A binder for the UPF0235 protein HUU18_09860, from Phycisphaerae, faces a chemically mixed site, where charged, polar and hydrophobic side chains sit together on strands, loops and a helical stretch. Burying the hydrophobic groups is favorable, but covering a charge without giving it a partner is costly. Here a nanobody takes on that problem through a series of mutants, each built from the best design so far, called the incumbent, and compared with it.

Every structure and binding outcome here is computed, and none comes from experiment.

Target sequence: MGDKSGESRGDTRPGGCRIALRVVPGSRRDSIVGWLGERLKVKIAAPPQDGRANQGVIRLLARALGVSEKSVTIINGEHMPEKVVEIAGVDPAWARQRLEGEMSRG

Starting nanobody: QVQLAESGGGLVQPGGSLRLSCSASGGIDILSLVGWYRQAPGKQRELVASILIFPSGATNYADSVKGRFTISRDNVEKRVYLEMNNLKPEDTAVYYCNALRGLSDYWGQGTQVTVSS

Backbone model:
């Protein structure tokens, strides 16, 4: 099945996507709100202390995309409302459609 | 439609320094995140450093380069730099500038960095 002689499929960035976020306080539950310019606006109920808001971001995106939380990593802005997350193993076009669908349901 | 251009690669001895530069066709101010990735032959491309362009300038580094590499932006020249100090043979790789705008990734063509006696 997998012939691996000579070439690596990993020499380009296969699979996965990165999402720029703006995190704002939510009151009761986490939700995906919509686009704020080039950033996905999300509401996170948990406070920012002790990494709780970051865990809320990870949980929200993992649930929305149907992936493991281990697949979701905050790669920039850990201590800021403007964050960038990376989601392993997810196609960017598919992710966009799925996230936008969560807005209309929610 | 964003095109990225890297410069500054080359051959350097261990312990030496190089500075990589990245520019974007629409300027860097339209981007969310700019980063440097590297890929050695036969290995997966890995993140080296990233900088959040708007609004905060927050940076992130791979553990293997912390304390040796610095990513920065120049608001006058509209460029992102990777300053690489105390270079080691394991830093040998093609270095790629990468940018995020929304959900769109853009990649440069890469610049070779070789650390060798």
């Amino acid at each position: 099945m997998g012939d691996k002689s000579g070439e690596s499929r990993g020499d380009t960035r296969p699979g996965g996507c990165r999402i720029a976020l703006r995190v704002v306080p939510g009151s009761r539950r986490d939700s995906i709100v919509g686009w704020l310019g080039e950033r996905l606006k999300v509401k996170i109920a948990a406070p920012p202390q002790d990494g709780r808001a970051n865990q809320g971001v990870i949980r929200l995106l993992a649930r929305a995309l149907g992936v493991s939380e281990k697949s979701v990593t905050i790669i920039n802005g850990e201590h800021m409302p403007e964050k960038v997350v990376e989601i392993a193993g997810v196609d960017p076009a598919w992710a966009r459609q799925r996230l936008e669908g969560e807005m209309s349901r929610g | 439609q964003v095109q990225l251009a890297e410069s500054g690669g080359g051959l350097v001895q261990p312990g030496g320094s190089l500075r990589l530069s990245c520019s974007a066709s629409g300027g860097i101010d339209i981007l969310s995140l700019v980063g440097w990735y590297r890929q050695a032959p036969g290995k997966q491309r890995e993140l080296v450093a990233s900088i959040l362009i708007f609004p905060s300038g927050a940076t992130n580094y791979a553990d293997s380069v912390k304390g040796r590499f610095t990513i920065s932006r120049d608001n006058v020249e509209k460029r992102v730099y990777l300053e690489m100090n105390n270079l080691k043979p394991e830093d040998t790789a093609v270095y790629y500038c990468n940018a995020l705008r929304g959900l769109s990734d853009y990649w440069g063509q890469g610049t070779q960095v070789t650390v060798s006696s």

Residues are numbered sequentially along each chain, not by an antibody scheme. The starting nanobody has no reliable modelled position on the target, so its residues have no known contacts.

What happens with L33P, which puts proline in place of a leucine in the binder's CDR1?

Prediction: The mutant is less likely to bind, by the model. It has no reliable position either, so contacts cannot explain the result. Proline removes a backbone NH and restricts the chain, which may not suit this loop.

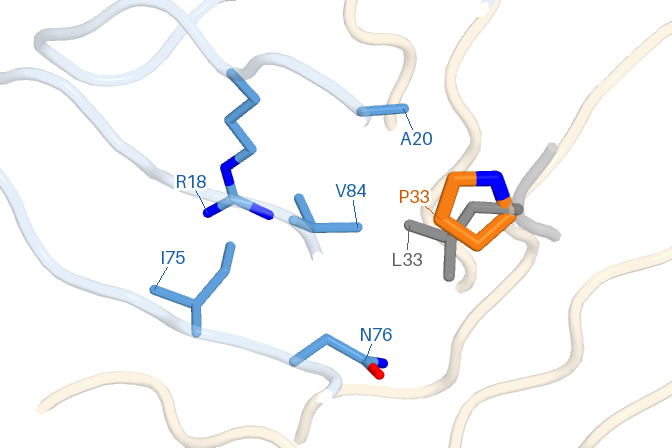
L33P near target Arg18, Asn76 and Val84, with the old side chain in gray, the new one in orange and the target's residues in blue. In every panel, a dashed line is a polar contact in that particular model; the text follows the consensus of the predictions, so the two can differ.

How does L33E fare, giving the same leucine's place to a negative charge?

Prediction: Predicted affinity stays about level, and the starting design remains the incumbent. The placement is still uncertain, so no partner can be assigned to the glutamate.

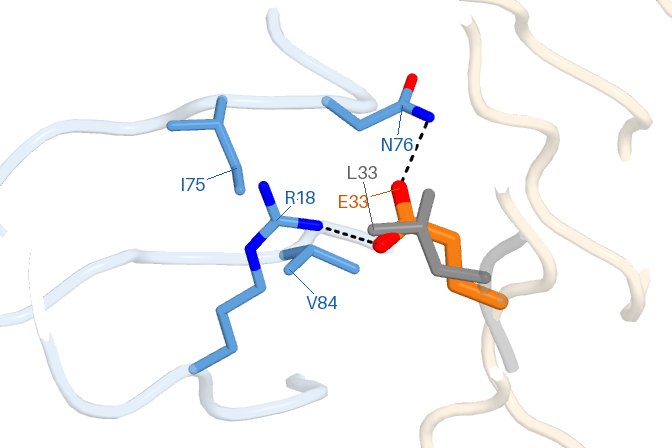
L33E with target Arg18, Ile75, Asn76 and Val84.

What about S32W and L33H in CDR1, together with L52Y in CDR2 and L103R in CDR3?

Prediction: This mutant is expected to be a weaker binder. It adds aromatic bulk and a positive charge without finding a definite way to dock, and no single change can be blamed.

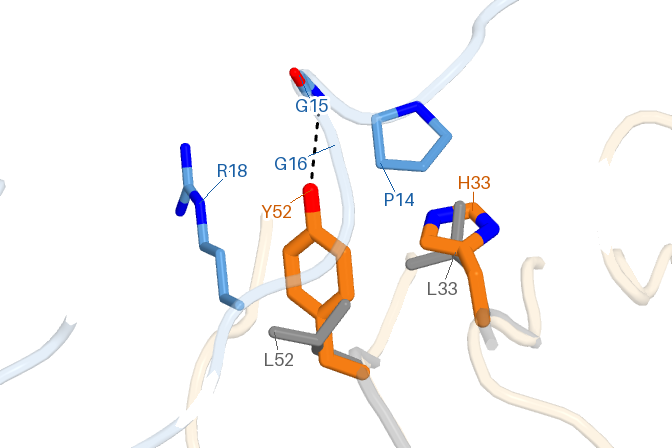
L52Y and L33H with target Pro14, Gly15, Gly16 and Arg18, the old binder overlaid on the new pose.

Do L52N and T59S in CDR2, combined with L100F and L103M in CDR3, make a difference?

Prediction: The mutant is about as likely to bind as the incumbent, by the model, and is set aside. Its docking is unresolved, so the changes could be individually neutral or could offset one another.

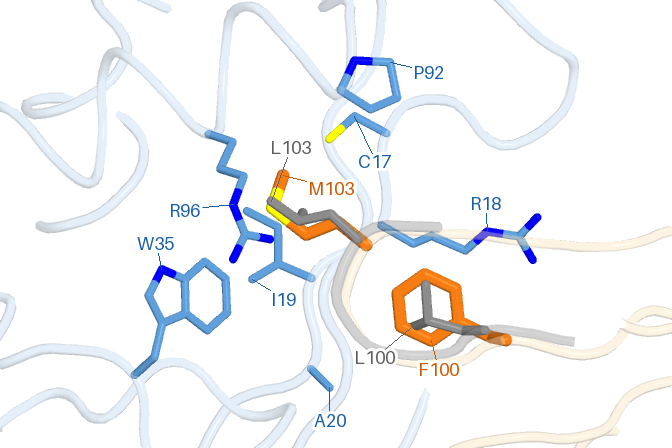
L103M and L100F with target Arg18, Ile19, Trp35, Pro92 and Arg96.

What follows from S32G, A58R, A99R and R101L, spread over the binder's three CDRs?

Prediction: Predicted affinity decreases. Arginines replace small alanines while another arginine is removed, but with no trustworthy complex the cause stays open.

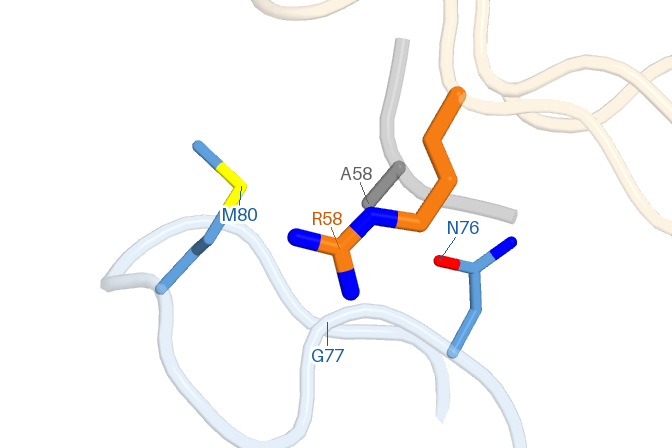
A58R with target Asn76, Gly77 and Met80.

How does the binder respond to L52V, F54Y and A58L in CDR2, plus R101K in CDR3?

Prediction: It is less likely to bind, by the model. Most of these changes are chemically conservative, and the model offers no dependable contacts to account for the decline.

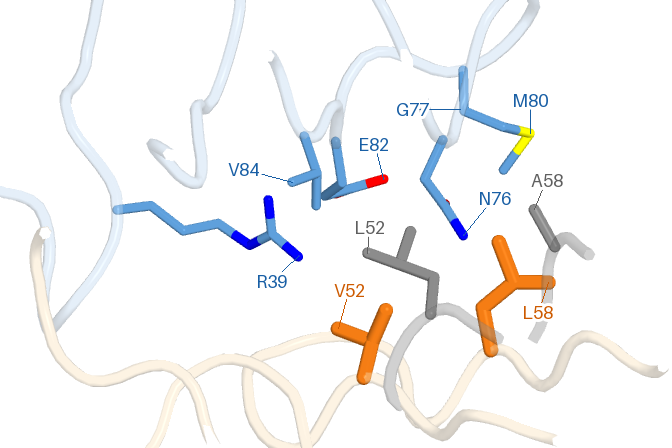
L52V and A58L with target Arg39, Asn76, Met80, Glu82 and Val84.

What does L103S do, trading a hydrophobic CDR3 side chain for a small polar one?

Prediction: The mutant is expected to be a weaker binder. Its position on the target is uncertain, but this lone change suggests that hydrophobic bulk is useful at binder position 103.

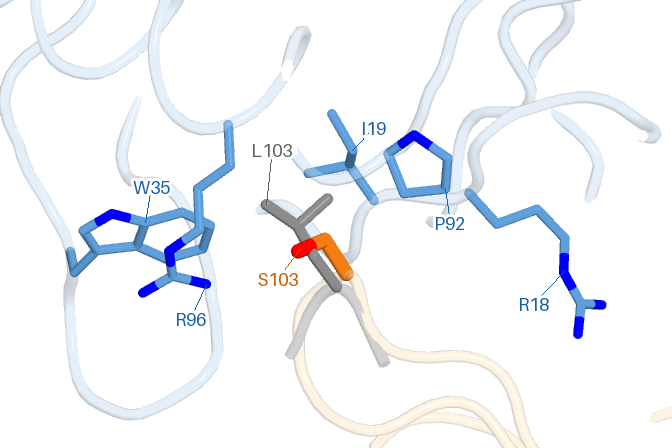
L103S with target Ile19, Trp35, Pro92 and Arg96.

And L52H with P55R, which bring a polar ring and a positive charge into CDR2?

Prediction: Predicted affinity goes down. The nanobody again lacks a settled placement, and the effects of the two changes cannot be separated.

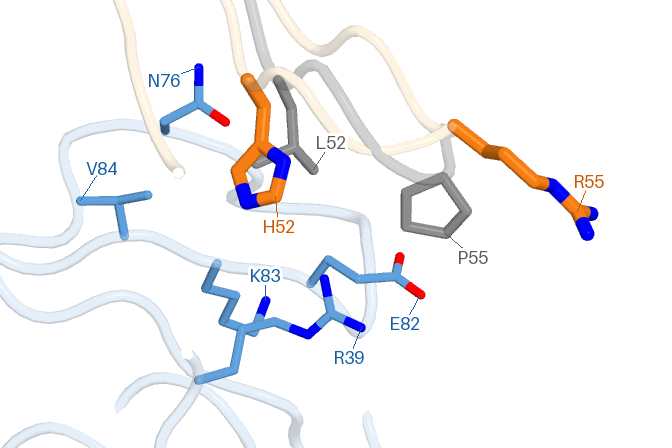
L52H and P55R with target Arg39, Asn76, Glu82 and Val84.

What comes of A99L, which enlarges an alanine at the base of the binder's CDR3?

Prediction: The mutant is less likely to bind, by the model. No reliable interface is available to explain why. This position commonly faces into the nanobody, so leucine might crowd the loop's support.

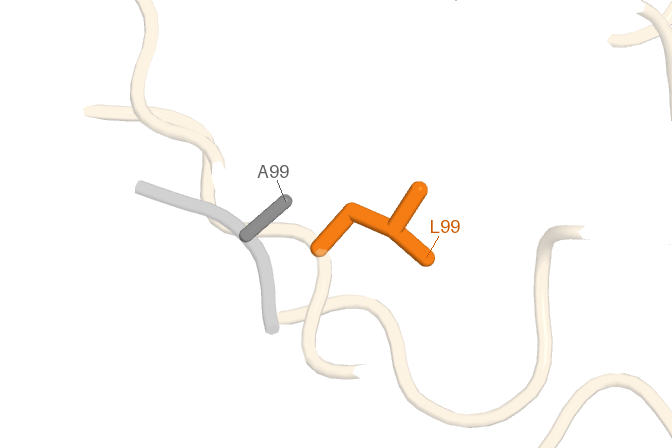
A99L, with no target residue near enough to be drawn.

What is the effect of G102V and L103I, which put β-branched side chains next to each other in CDR3?

Prediction: The mutant is expected to be a stronger binder and becomes the incumbent. The model now places it with confidence. Binder Val102 forms a backbone-to-backbone hydrogen bond with target Ala20 and rests against target Trp35, Glu38 and Arg39. Binder Ile103 lies against the target's strand residues Cys17 and Ile19 and its helix residues Ala95 and Arg96.

Both new residues favor an extended backbone, so they plausibly help CDR3 pair with the target's strand while burying hydrophobic surface. Neither is tested alone, and the credit belongs to the pair.

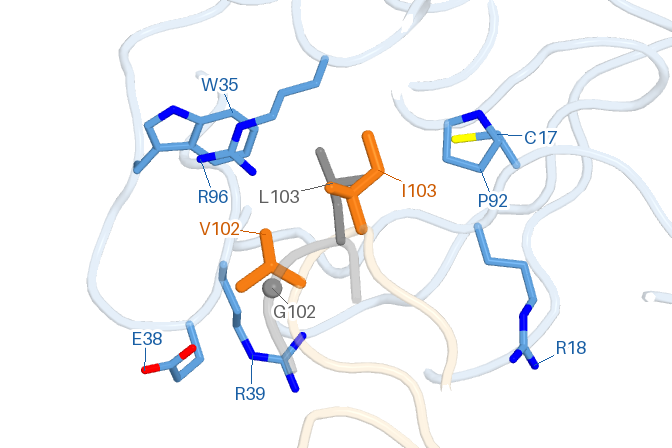
L103I and G102V with target Cys17, Trp35, Glu38, Arg39, Pro92 and Arg96.

Binder Asn98, at the foot of CDR3, hydrogen-bonds to target Arg18. What happens when N98D makes it negative?

Prediction: Predicted affinity is essentially unchanged, and Asn98 stays. The aspartate forms a salt bridge with target Arg18, but binder Tyr37 loses its hydrogen bond to that arginine. The gain and loss may cancel, and a charged group also costs more to strip of water.

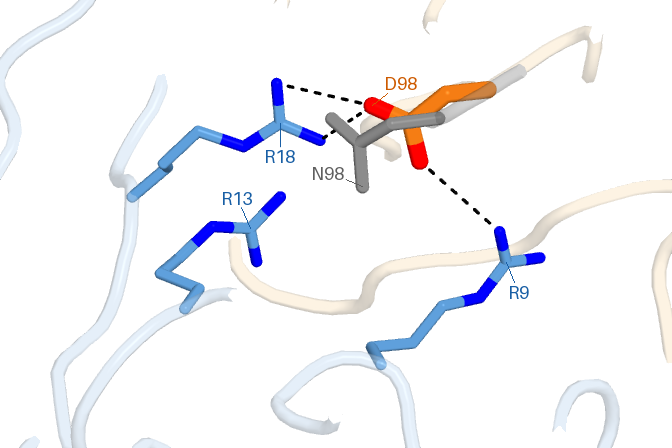
N98D with target Arg9, Arg13 and Arg18.

In CDR1, binder Ser32 hydrogen-bonds to the backbone of target Glu38. How does S32A, which removes the hydroxyl, turn out?

Prediction: The mutant is more likely to bind, by the model, and the change is carried forward. Ala32 nestles against target Glu38. Binder Val102 gains a backbone-to-backbone hydrogen bond with Glu38, and binder Arg101 gives up a salt bridge with it while gaining a hydrogen bond to the backbone of target Gly37. Binder Trp107 leaves target Pro14.

Removing the hydroxyl may free this target loop to pair with CDR3, an arrangement that seems worth more than the bonds surrendered.

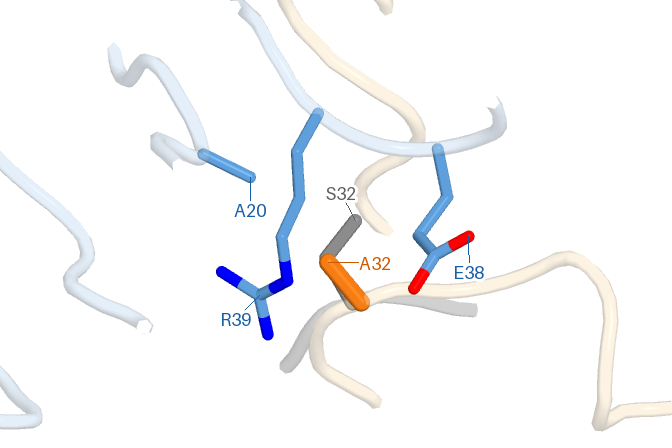
S32A with target Ala20, Glu38 and Arg39.

Binder Leu31 grazes target Glu38, and Ala32 sits against it. Binder Leu33 only brushes target Arg18, Asn76 and Val84, while binder Pro55 in CDR2 rests on target Glu82. What do L31Q, A32I, L33I and P55G do together?

Prediction: Predicted affinity decreases sharply, and the model can no longer place the binder reliably. Isoleucine may be too large for the space that Ala32 occupies, but the simultaneous changes leave that unproven.

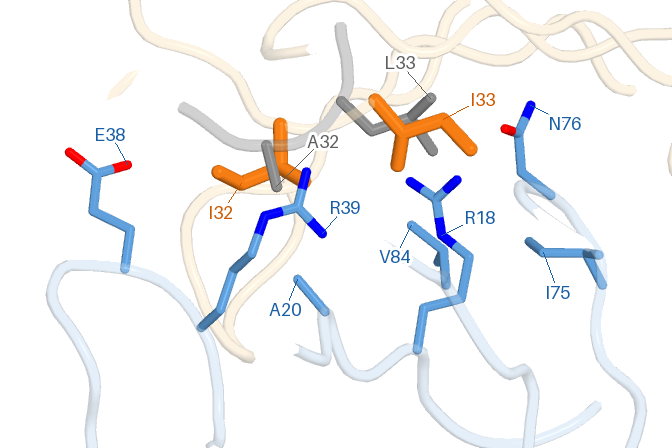
A32I and L33I with target Arg18, Glu38, Arg39, Asn76 and Val84.

The backbone of binder Phe54, in CDR2, hydrogen-bonds to target Arg39. Does F54H matter?

Prediction: The mutant is expected to bind about as well as the incumbent and is not adopted. His54 keeps the bond and also leans on target Glu38. A backbone bond needs no particular side chain, which may be why either ring serves.

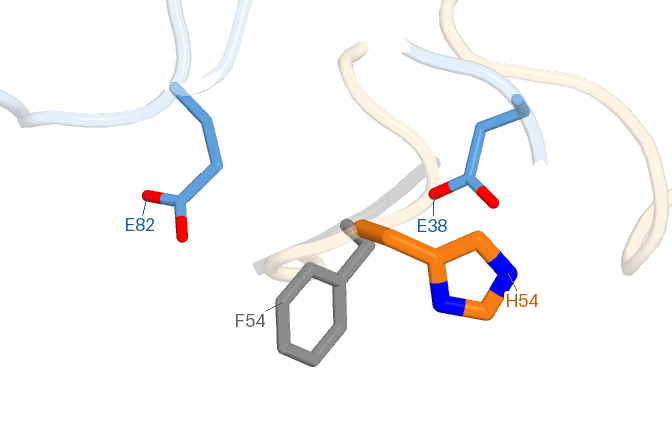
F54H with target Glu38 and Glu82.

Binder Ile30 in CDR1 skims target Glu38, and binder Leu33 has only its light contacts with target Arg18, Asn76 and Val84. Binder Phe54 bonds through its backbone to target Arg39, and binder Asp105 in CDR3 forms a salt bridge with target Arg18. What results from I30R, L33E, F54H and D105E?

Prediction: Predicted affinity increases, and all four changes enter the incumbent. Glu33 forms a salt bridge with target Arg18, hydrogen-bonds to Asn76 and lies against Val84. The longer Glu105 reaches both target Arg13 and Arg18. His54 again rests on target Glu38 and keeps its backbone bond, while Arg30 scarcely reaches Glu38.

Elsewhere, binder Ala32 gains packing and a backbone hydrogen bond with target Arg39, and the binder's framework Asn60 bonds to the backbone of target Ile75. Binder Tyr37 and Arg101 lose their hydrogen bonds to target Arg18 and Gly37, respectively.

Better pairing of the target's arginines is a plausible reason, though no change is isolated. F54H alone makes little difference, as does L33E in the starting design, so the glutamate may help only once the binder is seated or alongside these other changes.

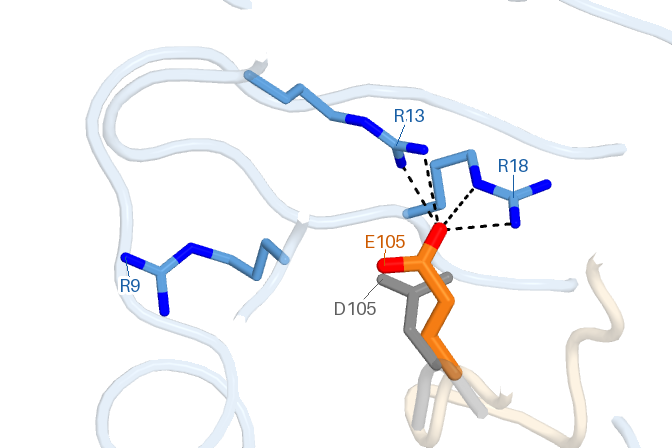
D105E with target Arg9, Arg13 and Arg18.

Binder Pro55 now lies against target Met80 and Glu82. What does P55G do on its own?

Prediction: The mutant is expected to be a stronger binder and takes over as the incumbent. Gly55 makes only slight contact with target Glu82. Binder Glu105 also loses its salt bridge to target Arg13, and binder Trp107 moves off target Lys4.

These losses do not explain the improvement, though glycine may let CDR2 adopt a less strained turn. The result also suggests that P55G is not the main culprit in the earlier mutant containing A32I.

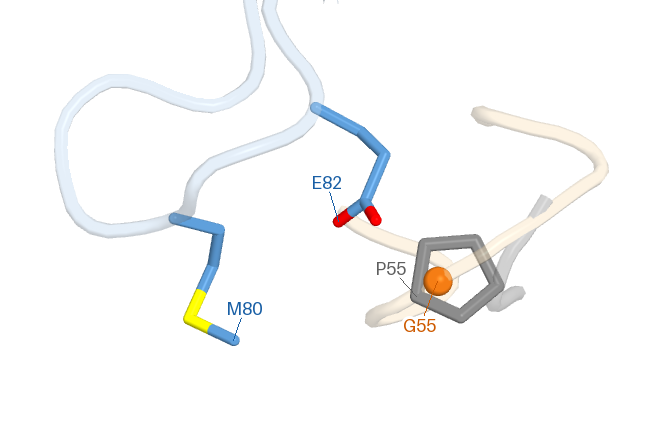
P55G with target Met80 and Glu82.

Binder Val34, in CDR1, has no consistent contact with the target. What does the longer side chain of V34M bring?

Prediction: Predicted affinity holds roughly steady, and valine is retained. Methionine makes no lasting contact either, so this side chain probably points away from the interface.

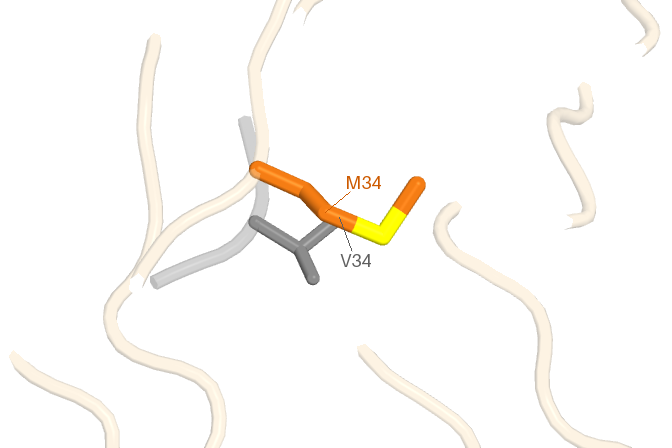
V34M, with no target residue within drawing range.

Binder Ala32 sits against target Glu38 and Arg39, bonding to the latter through its backbone. In CDR3, binder Leu100 covers target Arg18, Ala20 and Val84, binder Arg101 rests on target Glu38, and binder Ser104 just reaches target Arg96. How do A32P, L100Y, R101Y and S104N fare?

Prediction: The mutant is far less likely to bind, by the model, and no dependable docking remains. Proline could distort CDR1 at a close contact, and tyrosine could overfill the space held by Leu100. Either is plausible, but neither is tested alone.

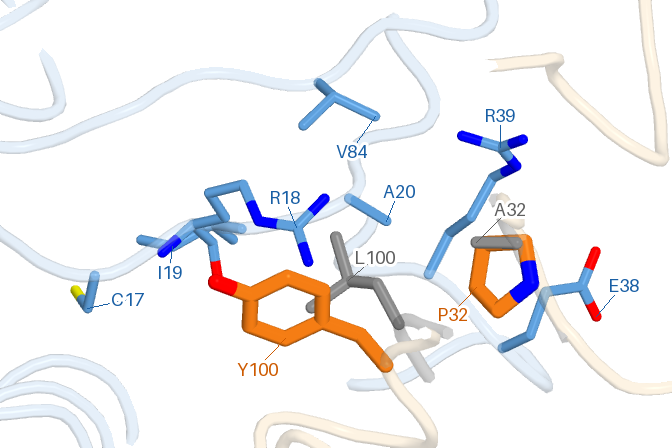
L100Y and A32P with target Arg18, Ala20, Glu38, Arg39 and Val84, the mutant overlaid on the earlier design's pose.

The best design overall carries I30R, S32A, L33E, F54H, P55G, G102V, L103I and D105E. It is expected to be a much stronger binder than the start, and its interface is modelled with confidence.

Its sequence: QVQLAESGGGLVQPGGSLRLSCSASGGIDRLAEVGWYRQAPGKQRELVASILIHGSGATNYADSVKGRFTISRDNVEKRVYLEMNNLKPEDTAVYYCNALRVISEYWGQGTQVTVSS

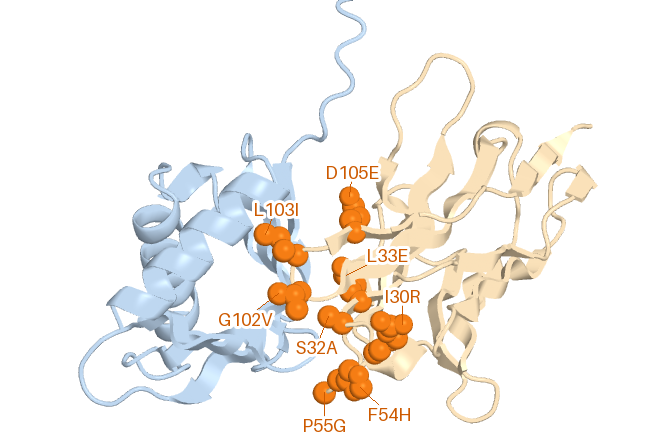
The whole final complex, with the target in pale blue, the binder in pale orange and the side chains that differ from the start as orange spheres.

For this target, the predictions favor a hydrophobic CDR3 that pairs with the target's backbone. Binder Val102 bonds to target Ala20 and Glu38 and packs against Trp35, binder Ile103 fits among target Ile19, Pro92, Ala95 and Arg96, and binder Leu100 covers target Ala20 and Val84. Target Arg18 is the polar hub, met by binder Glu33 and Glu105 and the neutral Asn98, where a further negative charge brings no predicted gain.

Binder position 32 does best as a small alanine against target Glu38 and Arg39. In CDR2, glycine is favored over proline at 55, and either phenylalanine or histidine serves at 54. The binder's Ser50, Leu52, Ser56 and Asn60 complete the interface along target Ile75, Asn76, Met80 and Glu82.

The predictions argue against proline at binder position 33, leucine at 99 and serine at 103, each tested in the starting design. They also suggest caution with bulky or rigid residues at 32 and tyrosines at 100 and 101, although that evidence comes only from combined changes.